Side-chain replacements in a nanobody against an actinomycete ABM domain-containing protein

The starting design was a 123-residue nanobody (VHH) modelled with all three CDR loops against an ABM domain-containing protein from Actinomycetes. Residues are numbered sequentially along each chain, not by an antibody scheme.

Target sequence: MKVMTEVSAIVEPGQEADLLDGFRRLLAEPRPDGLERTELLRGRDGAWRVQTLWRDQVALDQMRAAPEPPAAPRLFRQVGADPVLEVFRVEASTTDET

Starting nanobody sequence: QVQLQESGGGLVQAGGSLRLSCAASERNSSPVAMGWFRQAPGREREFLAQIELWVDKTYYAESVKDRTTISRDNAKNTVYLEMNNLNADDTGIYFCAAGLTSRPGLKSNYNYWGQGTQVTVSS

Predicted complex (target, then binder):
């Protein structure tokens, strides 16, 4: 069962370029085991979010157990934002196997 | 599944302090926040405090923020609530809760609940 994490915040207009640059630097780092996809999304009115798809709950738990702080919340805090974290179980997808 | 067990309730003297513990056991779940609520007789459950488990950020209800501390141990399996300067209005059942969102305060933000522990404040 795949798991999605979502980290979202309102980001000040003057900090949006630094947020994007910070996310690009994270993409250049070694990928955590079980991270299948991660995307930085820009919404309306200063809203931003990072969505990360994890292979399963074990992969997410291993990321949480690592000594480094979780990257996505840190990214938002580094630009002065106050992120919200959410965890979802993926119940259905276009890539579902039967 | 997250199972939560509160402990540390009982009889406390007015002006004194309470220290509650909530032990969590997780199976196939990764909560991002844990918090405390209380319910006085005839009242609705009231949010007291929350701690984010990923980043150690805390939130407090305005009514108790000056005398309340939420914390966790290094093993990250136990969350604590300390409250000082207790009075009769603090009597009630105290509940531990855990959520899959870090948004604090509303009962609907929490997916798992303990059974509650009674705190009674006497003069």
């Amino acid at each position: 069962m795949k798991v999605m994490t979502e980290v979202s915040a309102i980001v000040e207009p003057g900090q949006e370029a630094d947020l994007l640059d910070g996310f690009r630097r994270l993409l250049a780092e070694p990928r955590p085991d079980g991270l299948e996809r991660t995307e930085l999304l820009r919404g309306r009115d200063g809203a931003w979010r990072v969505q990360t798809l994890w292979r399963d709950q074990v992969a997410l738990d291993q990321m949480r157990a690592a000594p480094e702080p979780p990257a996505a919340p840190r990214l938002f805090r580094q630009v002065g934002a106050d992120p919200v974290l959410e965890v979802f179980r993926v119940e259905a997808s276009t890539t579902d196997e039967t | 599944q997250v199972q939560l067990q509160e402990s540390g309730g009982g009889l406390v003297q007015a002006g004194g302090s309470l220290r509650l513990s909530c032990a969590a056991s997780e199976r196939n779940s990764s909560p991002v926040a844990m918090g405390w609520f209380r319910q006085a007789p005839g009242r609705e459950r009231e949010f007291l405090a929350q701690i984010e488990l990923w980043v150690d950020k805390t939130y407090y209800a305005e009514s108790v923020k000056d005398r309340t501390t939420i914390s966790r141990d290094n093993a990250k399996n136990t969350v604590y609530l300390e409250m000082n300067n207790l009075n009769a209005d603090d009597t009630g059942i105290y509940f531990c809760a855990a959520g899959l969102t870090s948004r604090p305060g509303l009962k609907s933000n929490y997916n798992y609940w303990g059974q509650g522990t009674q705190v009674t404040v006497s003069s």

In CDR1, Ser30 hydrogen-bonded to the target's helical residues Gln57, Asp61 and Arg64, and Val32 rested on target Leu85. In CDR2, Trp54 lay among the target's Thr5, Leu60, Met63, Arg64, Pro70 and Leu85. Nearby, the binder's Val55 touched target Arg77, while its Glu52 and Lys57 formed salt bridges with Arg77 and Asp82, respectively.

CDR3 ran along a target strand. The binder's Leu100 and Ser102 made main-chain hydrogen bonds with target Val87 and Leu85, its Thr101 leaned on Glu86, and its Arg103 covered Val84 and formed a salt bridge with Glu86.

All structures and effects described here were computed from predicted interfaces, and none was measured. A script chose the replacements, always making them in the best design so far.

The first variant, W54Y, probably impaired binding severely. The binder's Trp54 had filled a largely nonpolar site around target Leu60, Met63, Pro70 and Leu85, and with tyrosine the binder could not be placed reliably. A smaller ring with a polar hydroxyl may be a poor substitute for the broad indole. The starting design was kept.

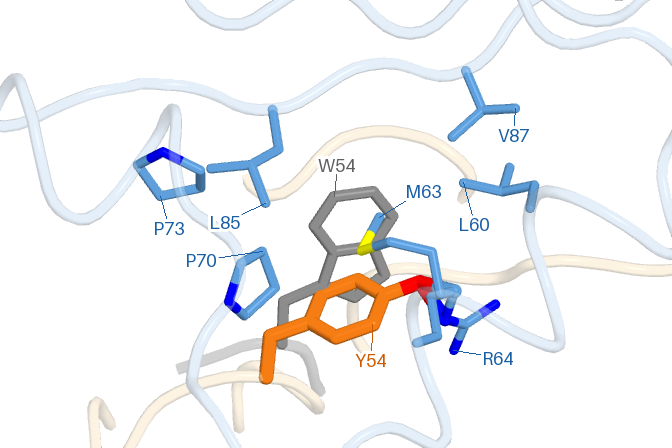
W54Y is shown with target Leu60, Met63, Arg64, Pro70 and Leu85, with the old side chain in gray, the new one in orange and target residues in blue. In every panel, a dashed line is a polar contact in that particular model; the text counts only contacts that most of the models share.

The modelled complex suggested that D56P tightened binding. Neither aspartate nor proline at this CDR2 position touched the target consistently, but the neighbouring contacts shifted. The binder's Val55 reached target Pro73, and its Trp54 gained Val87 while giving up Met63. Proline restricts the backbone and may have steadied the loop, although removing a charge could also have helped. This became the best design so far.

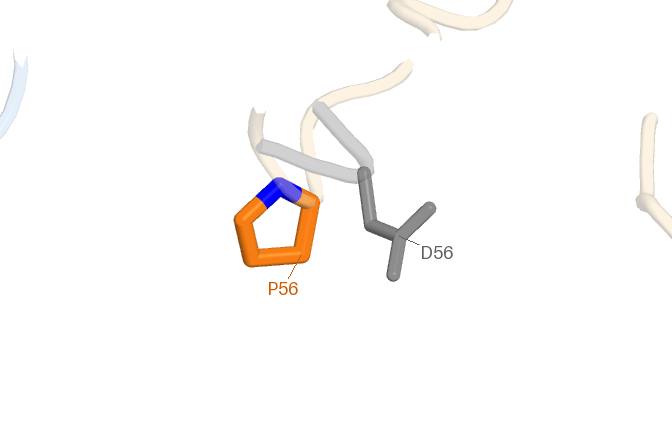
Close-up of D56P, with no target residue near enough to be drawn.

Against that design, S29F/N111D was predicted to make a poorer binder. Ser29 in CDR1 had grazed target Gln57, whereas phenylalanine found no regular partner, and position 111 in CDR3 had none before or after. The binder's Trp54 traded target Val87 back for Met63. These small shifts did not show which replacement was responsible, and both were dropped.

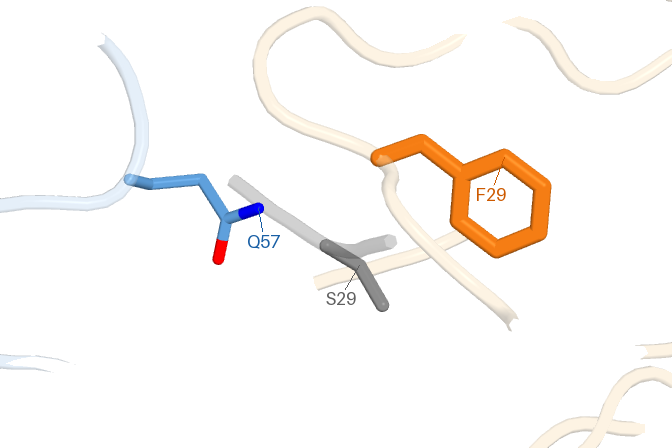
Close-up of S29F with target Gln57.

The computed outcome of S29F/V32I/L53N was a far less stable complex. The binder's Val32 had rested on target Leu85, Ser29 had only brushed Gln57, and Leu53 had no regular partner. No dependable pose emerged for the variant. Isoleucine might have crowded Leu85, or asparagine might have unsettled the loop beside Trp54, but neither was tested alone.

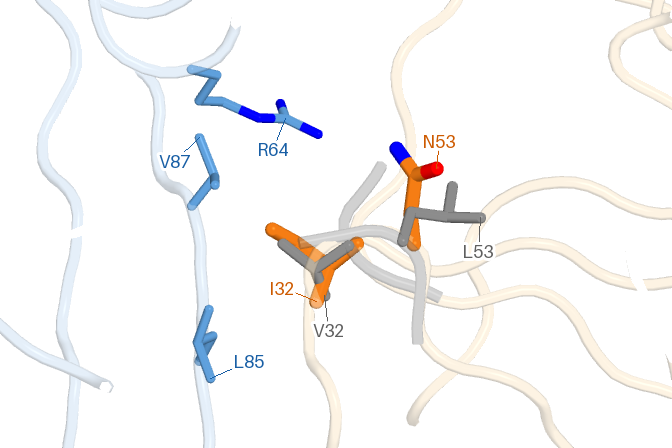
Close-up of V32I and L53N with target Arg64, Leu85 and Val87.

W54Q/K57P probably weakened binding greatly, and the model gave no trustworthy placement. Glutamine took away the ring that had lain against target Leu60, Leu85 and Val87. Proline removed the binder's Lys57, which had sat near the like charge of target Arg77 but also formed a salt bridge with Asp82. Either the lost packing or the lost charge pair could have been costly.

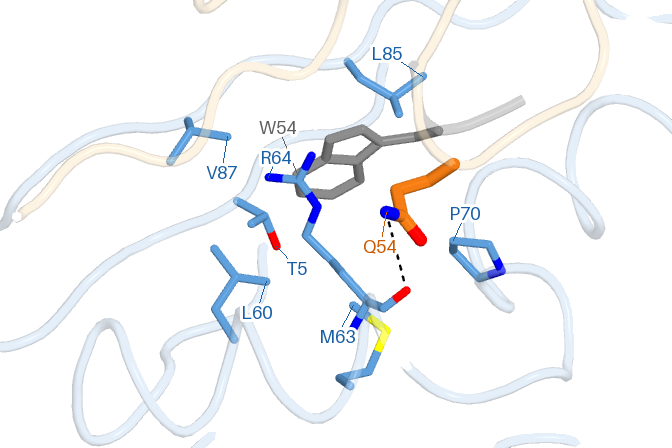
Close-up of W54Q with target Thr5, Leu60, Met63, Arg64, Pro70, Leu85 and Val87.

Modelling suggested that S30W/W54Y loosened binding sharply, again leaving the pose uncertain. The binder's small Ser30 had hydrogen-bonded to target Gln57 and Asp61, a role that bulky tryptophan would struggle to fill. Tyrosine at 54 had already been damaging alone, so the result said little about position 30, except that a tryptophan there did not compensate.

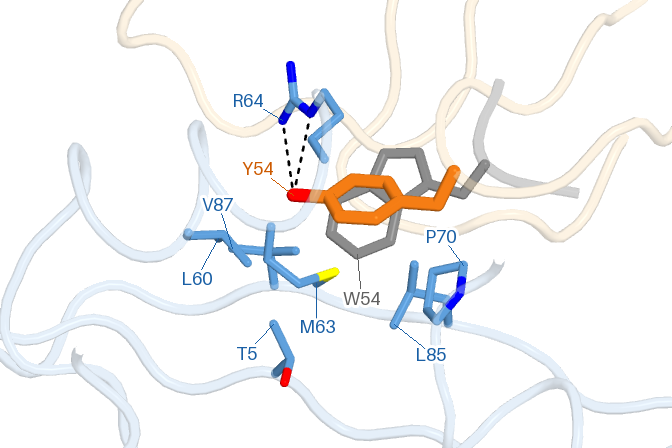
Close-up of W54Y with target Thr5, Leu60, Met63, Arg64, Pro70, Leu85 and Val87.

V32L/Y59G/L100E was predicted to leave the nanobody a much poorer binder, with no well-defined pose. Previously the binder's Val32 had touched target Leu85, Tyr59 had skimmed Asp82, and Leu100 had paired its backbone with Val87. Glutamate may have been unwelcome near the acidic target Glu86, and glycine may have made CDR2 too flexible, but the effects could not be separated.

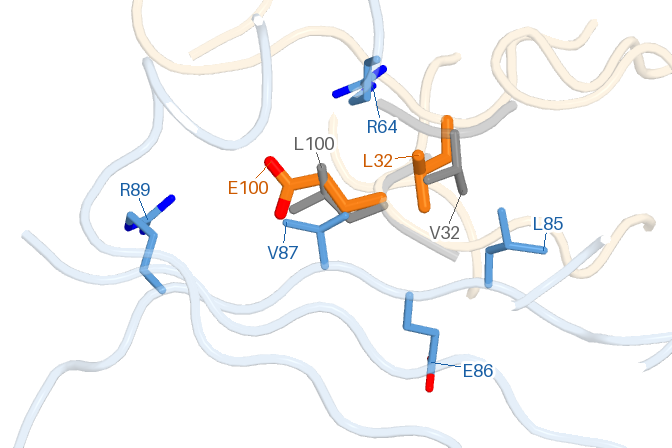
Close-up of V32L and L100E with target Arg64, Leu85, Glu86, Val87 and Arg89.

In the prediction, S29A left the stability of the complex about unchanged. Serine had made only glancing contact with target Gln57, and alanine made similarly light contact with Gln57 and Arg64. The hydroxyl appeared to contribute little in this pose. The D56P design remained the best so far.

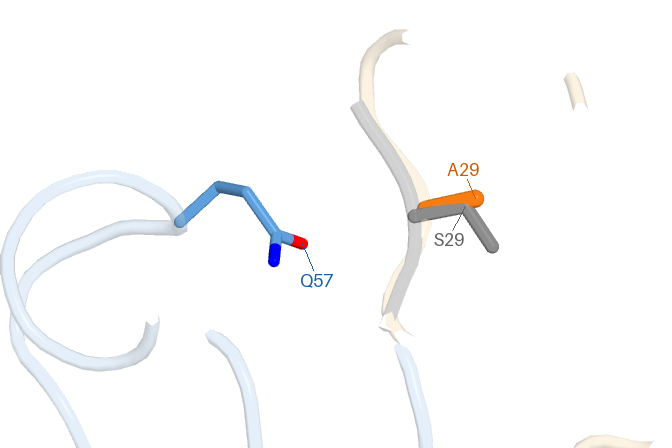
Close-up of S29A with target Gln57.

S30Q/L100R probably did considerable harm to binding. The longer glutamine hydrogen-bonded to target Arg64 in place of serine's partners, Gln57 and Asp61. Arginine at 100 kept the main-chain bond to target Val87, which needs no particular side chain. Elsewhere the binder's Val32 gained Val87 and its Thr101 bonded to the Leu85 backbone, but Val55 left Pro73 and Arg103 lost its salt bridge with Glu86. The new contacts apparently did not make up for those lost.

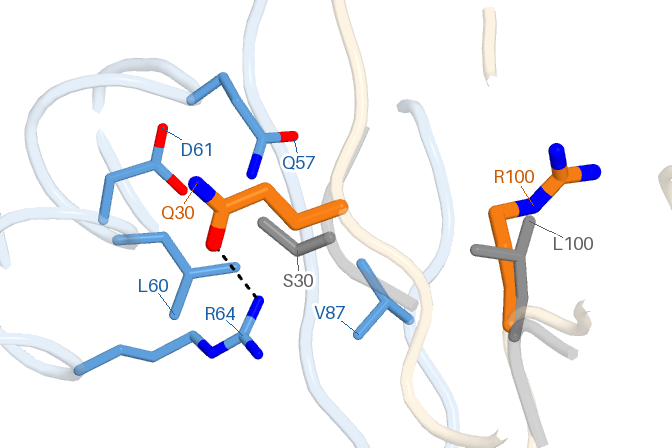
Close-up of S30Q and L100R with target Gln57, Leu60, Asp61, Arg64 and Val87.

The model suggested that S29A/P31I/T101S strengthened binding, and CDR1 settled differently. The binder's Ala29 now nestled against target Leu60, Asp61 and Arg64, with a backbone hydrogen bond to Asp61, and its Asn28 bonded to Gln57. Ser30 gave up its bond to Asp61 and touched Val87, while Trp54 moved from Val87 to Met63.

Position 31 had no lasting target contact as either residue, and Ser101 leaned on target Glu86 as threonine had. Since S29A alone had been neutral, removing the proline may have freed the loop to bring alanine against the helix, though no variant isolated that effect. All three replacements joined D56P in the best design so far.

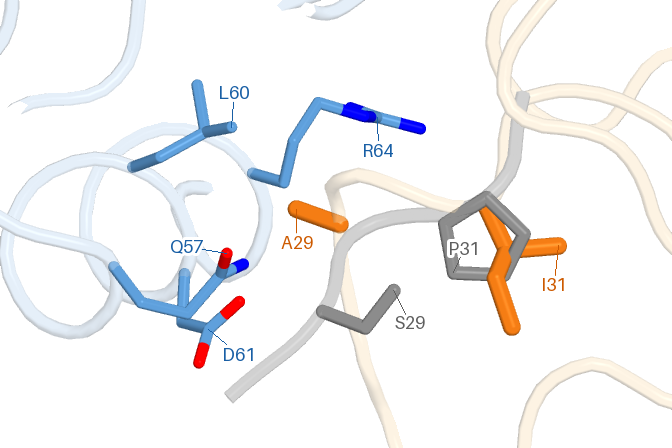
Close-up of S29A and P31I with target Gln57, Leu60, Asp61 and Arg64, the old binder laid onto the new pose.

Against this design, L53N/P56N/S101T was predicted to bind far less well. Asn53 preserved a backbone hydrogen bond to target Arg64 that Leu53 had made, and Thr101 still touched Glu86. Pro56, however, had come to rest on target Arg77, and asparagine lost that contact, while the binder's Trp54 lost Pro73. Both losses pointed to CDR2, without distinguishing between its two replacements.

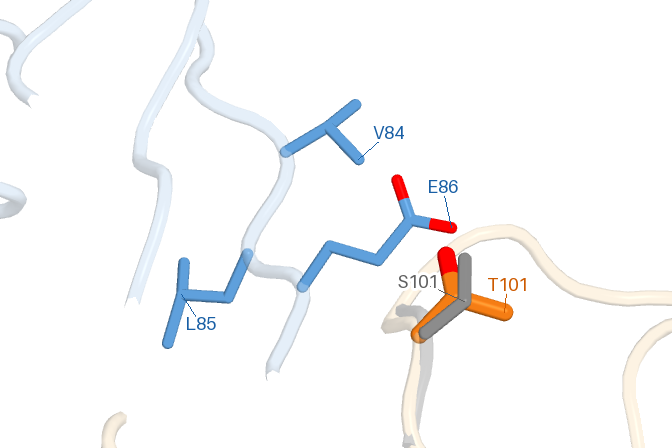
Close-up of S101T with target Val84, Leu85 and Glu86.

The predicted effect of W54Y/P56Y was strong destabilization. Tyr54 retained only target Arg64, abandoning Leu60, Met63, Pro70, Pro73 and Leu85, and Tyr56 did not keep proline's contact with Arg77. The binder also lost the hydrogen bonds from Asn28 to Gln57 and from Leu53 to Arg64, though Ala29 gained one to Arg64 and Ser101 one to Glu86. The vacated nonpolar site fitted the earlier result for W54Y alone.

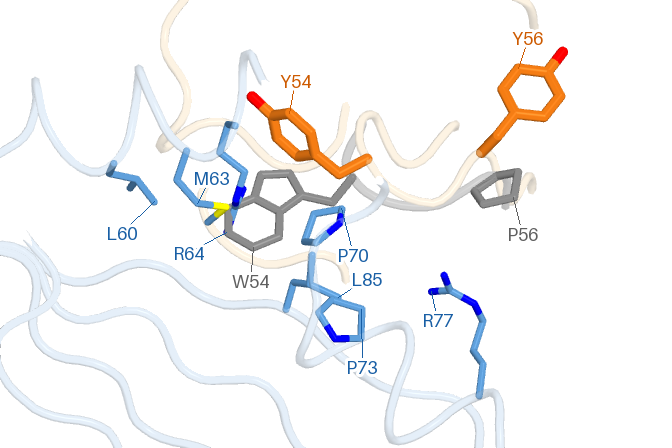
Close-up of W54Y and P56Y with target Leu60, Met63, Arg64, Pro70, Pro73, Arg77 and Leu85.

S101N probably impaired binding heavily, and the variant had no convincing pose. The binder's Ser101 had touched target Glu86 from between the two CDR3 residues that paired with the target strand. Serine and threonine had both been accommodated there, so the longer amide side chain may have disturbed the local backbone or the close fit.

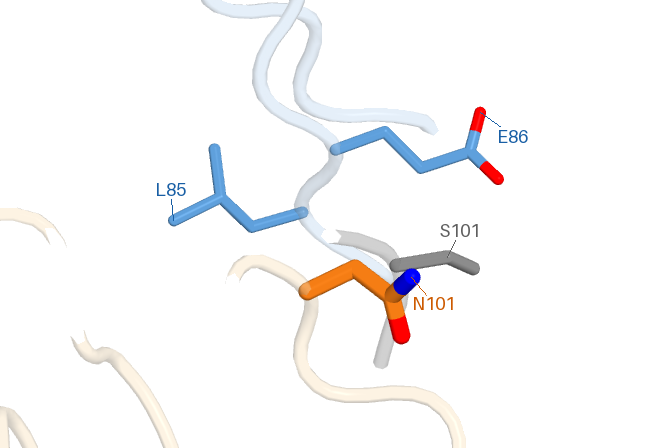
Close-up of S101N with target Leu85 and Glu86.

The modelled complex indicated that P56D/S101N greatly loosened binding. This time a pose was obtained, with Asn101 against target Glu86. Asp56 lost proline's contact with Arg77, although the binder's Glu52 formed a salt bridge there. In CDR1, Asn28 let go of target Gln57, and Ala29 left Leu60 and switched its backbone bond from Asp61 to Arg64. The result agreed with the separate comparisons at both positions.

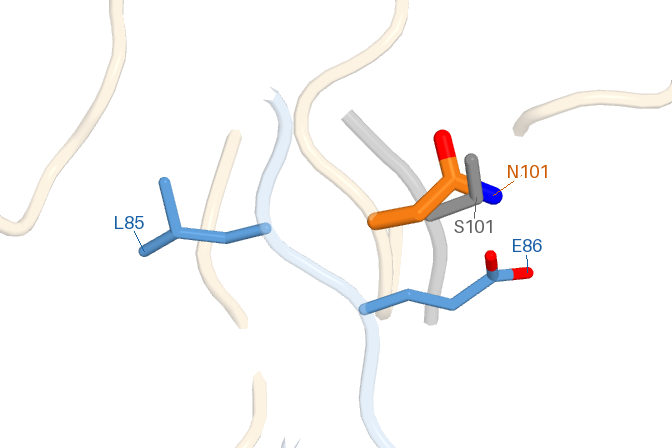
Close-up of S101N with target Leu85 and Glu86.

S102I/R103H was predicted to give a much weaker binder, which could not be positioned with confidence. Ser102 had held the backbone of target Leu85 through both its main chain and its hydroxyl, while Arg103 had covered Val84 and paired with Glu86. Isoleucine has no hydroxyl, and histidine is shorter than arginine and mostly uncharged, so either could have weakened the hold on the strand.

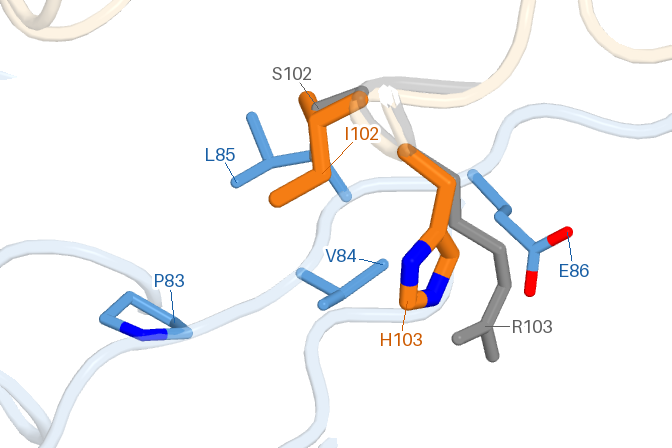
Close-up of S102I and R103H with target Pro83, Val84, Leu85 and Glu86, the variant laid onto the earlier design's pose.

The computed result of S102R was a greatly destabilized complex with no reliable pose. Here position 102 was changed alone. Serine's short side chain had reached the backbone of target Leu85 right beside the main-chain pairing. Arginine can also donate hydrogen bonds, but it was probably too large to sit where the two chains came so close.

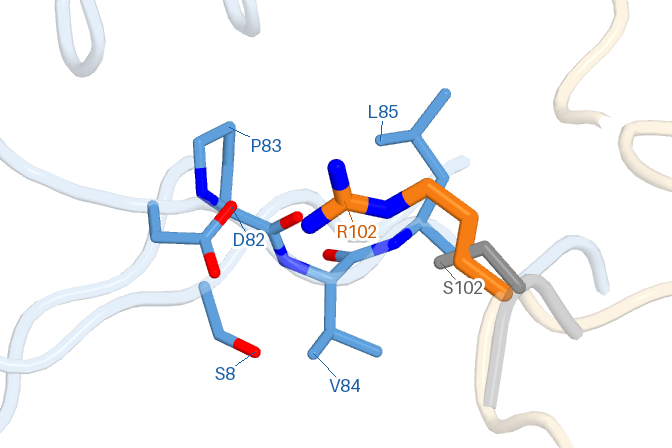
Close-up of S102R with target Ser8, Asp82, Pro83, Val84 and Leu85.

L53F probably made no real difference to binding. The binder's residue 53 met target Arg64 through a backbone hydrogen bond, and phenylalanine kept it. One hydrophobic side chain seemed to serve about as well as the other, and leucine was retained.

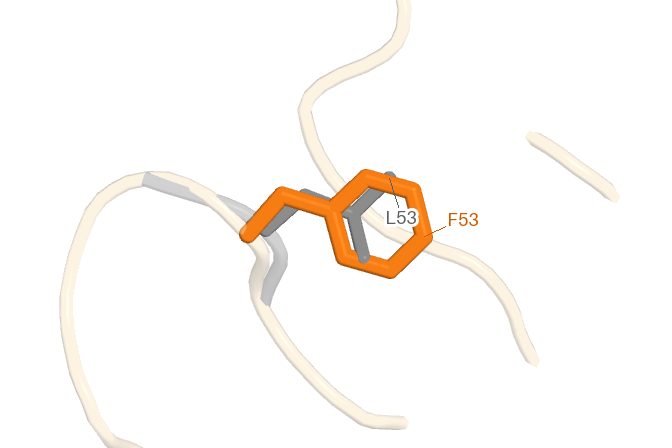
Close-up of L53F, with no target residue near enough to be drawn.

The model suggested that Y59Q/S108E tightened binding. Neither position 59 in CDR2 nor position 108 in CDR3 had a steady target contact before or after, so the contacts did not explain the gain. An indirect effect on the loops was possible, but neither replacement could be credited alone. Both were carried into the best design so far.

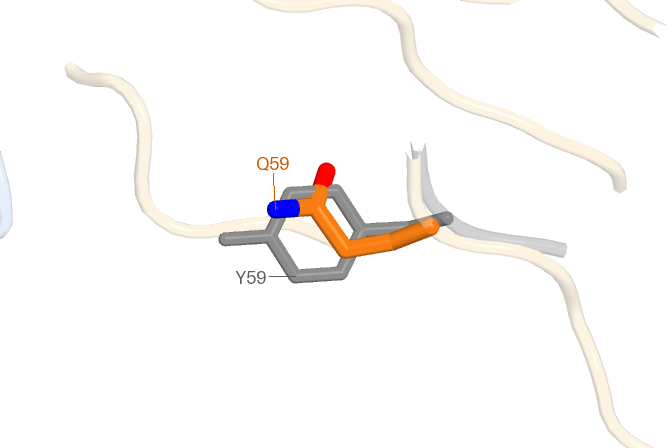
Close-up of Y59Q, with no target residue near enough to be drawn.

Against that design, L53K was predicted to make a far poorer binder. The backbone bond from residue 53 to target Arg64 disappeared, and the adjacent Trp54 lost Leu60 and Met63, although the binder's Ser101 gained a hydrogen bond to Glu86. Given that phenylalanine had been tolerated, a hydrophobic residue at 53 may help hold the loop that presents Trp54. Lysine's charge may also have been unfavorable near Arg64. The replacement was not kept.

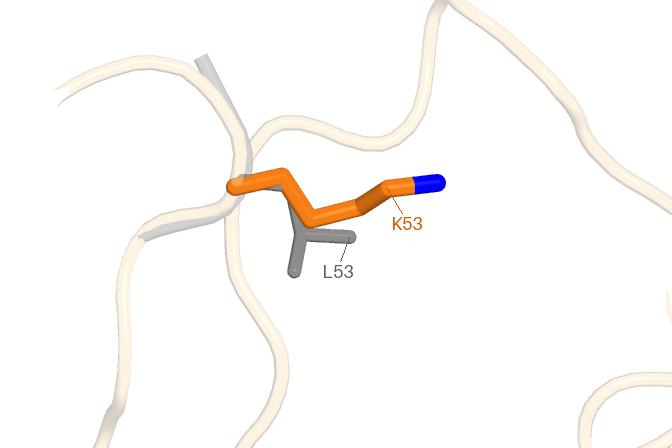
Close-up of L53K, with no target residue near enough to be drawn.

The best design overall carried S29A/P31I/D56P/Y59Q/T101S/S108E. It was predicted to bind far better than the starting design, and its interface was modelled with confidence.

Final nanobody sequence: QVQLQESGGGLVQAGGSLRLSCAASERNASIVAMGWFRQAPGREREFLAQIELWVPKTQYAESVKDRTTISRDNAKNTVYLEMNNLNADDTGIYFCAAGLSSRPGLKENYNYWGQGTQVTVSS

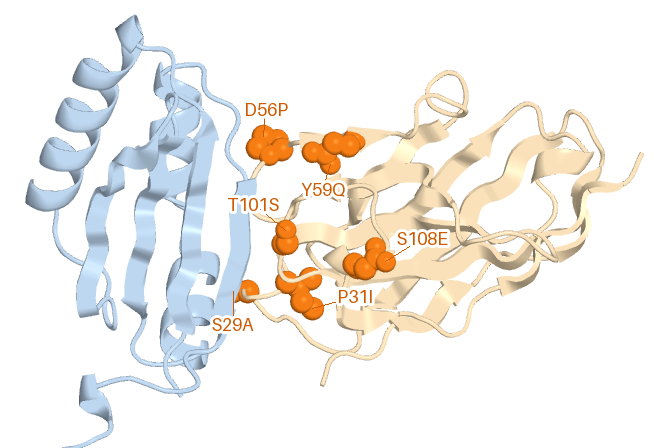
The whole final complex, with the target in pale blue, the binder in pale orange and side chains that differ from the start as orange spheres.

The predictions favored a binder that fills the target's nonpolar site around Leu60, Met63, Pro70 and Leu85 with tryptophan at position 54. In the rest of CDR2 they favored leucine or phenylalanine at 53 and proline at 56, next to target Arg77. The binder's Val55 on Pro73 and its Lys57 salt bridge with Asp82 were retained, though neither was tested alone.

Along the target strand from Val84 to Val87, the predictions favored main-chain pairing through binder positions 100 and 102, with a small hydroxyl-bearing residue at 101, serine at 102 and Arg103 kept beside target Glu86. Against the helix bearing Gln57, Asp61 and Arg64, they favored the small Ala29 and Ser30, accompanied by isoleucine at 31, with Asn28 bonding to Gln57 and Val32 resting on nearby Leu85. Gln59 and Glu108 were favored as a pair, for reasons the contacts did not reveal.

The clearest things to avoid, each predicted to be very costly alone, were tyrosine at 54, lysine at 53, asparagine at 101 and arginine at 102. Bulkier residues at 29 and 30 and the loss of Arg103 also fared poorly, but were seen only alongside other replacements.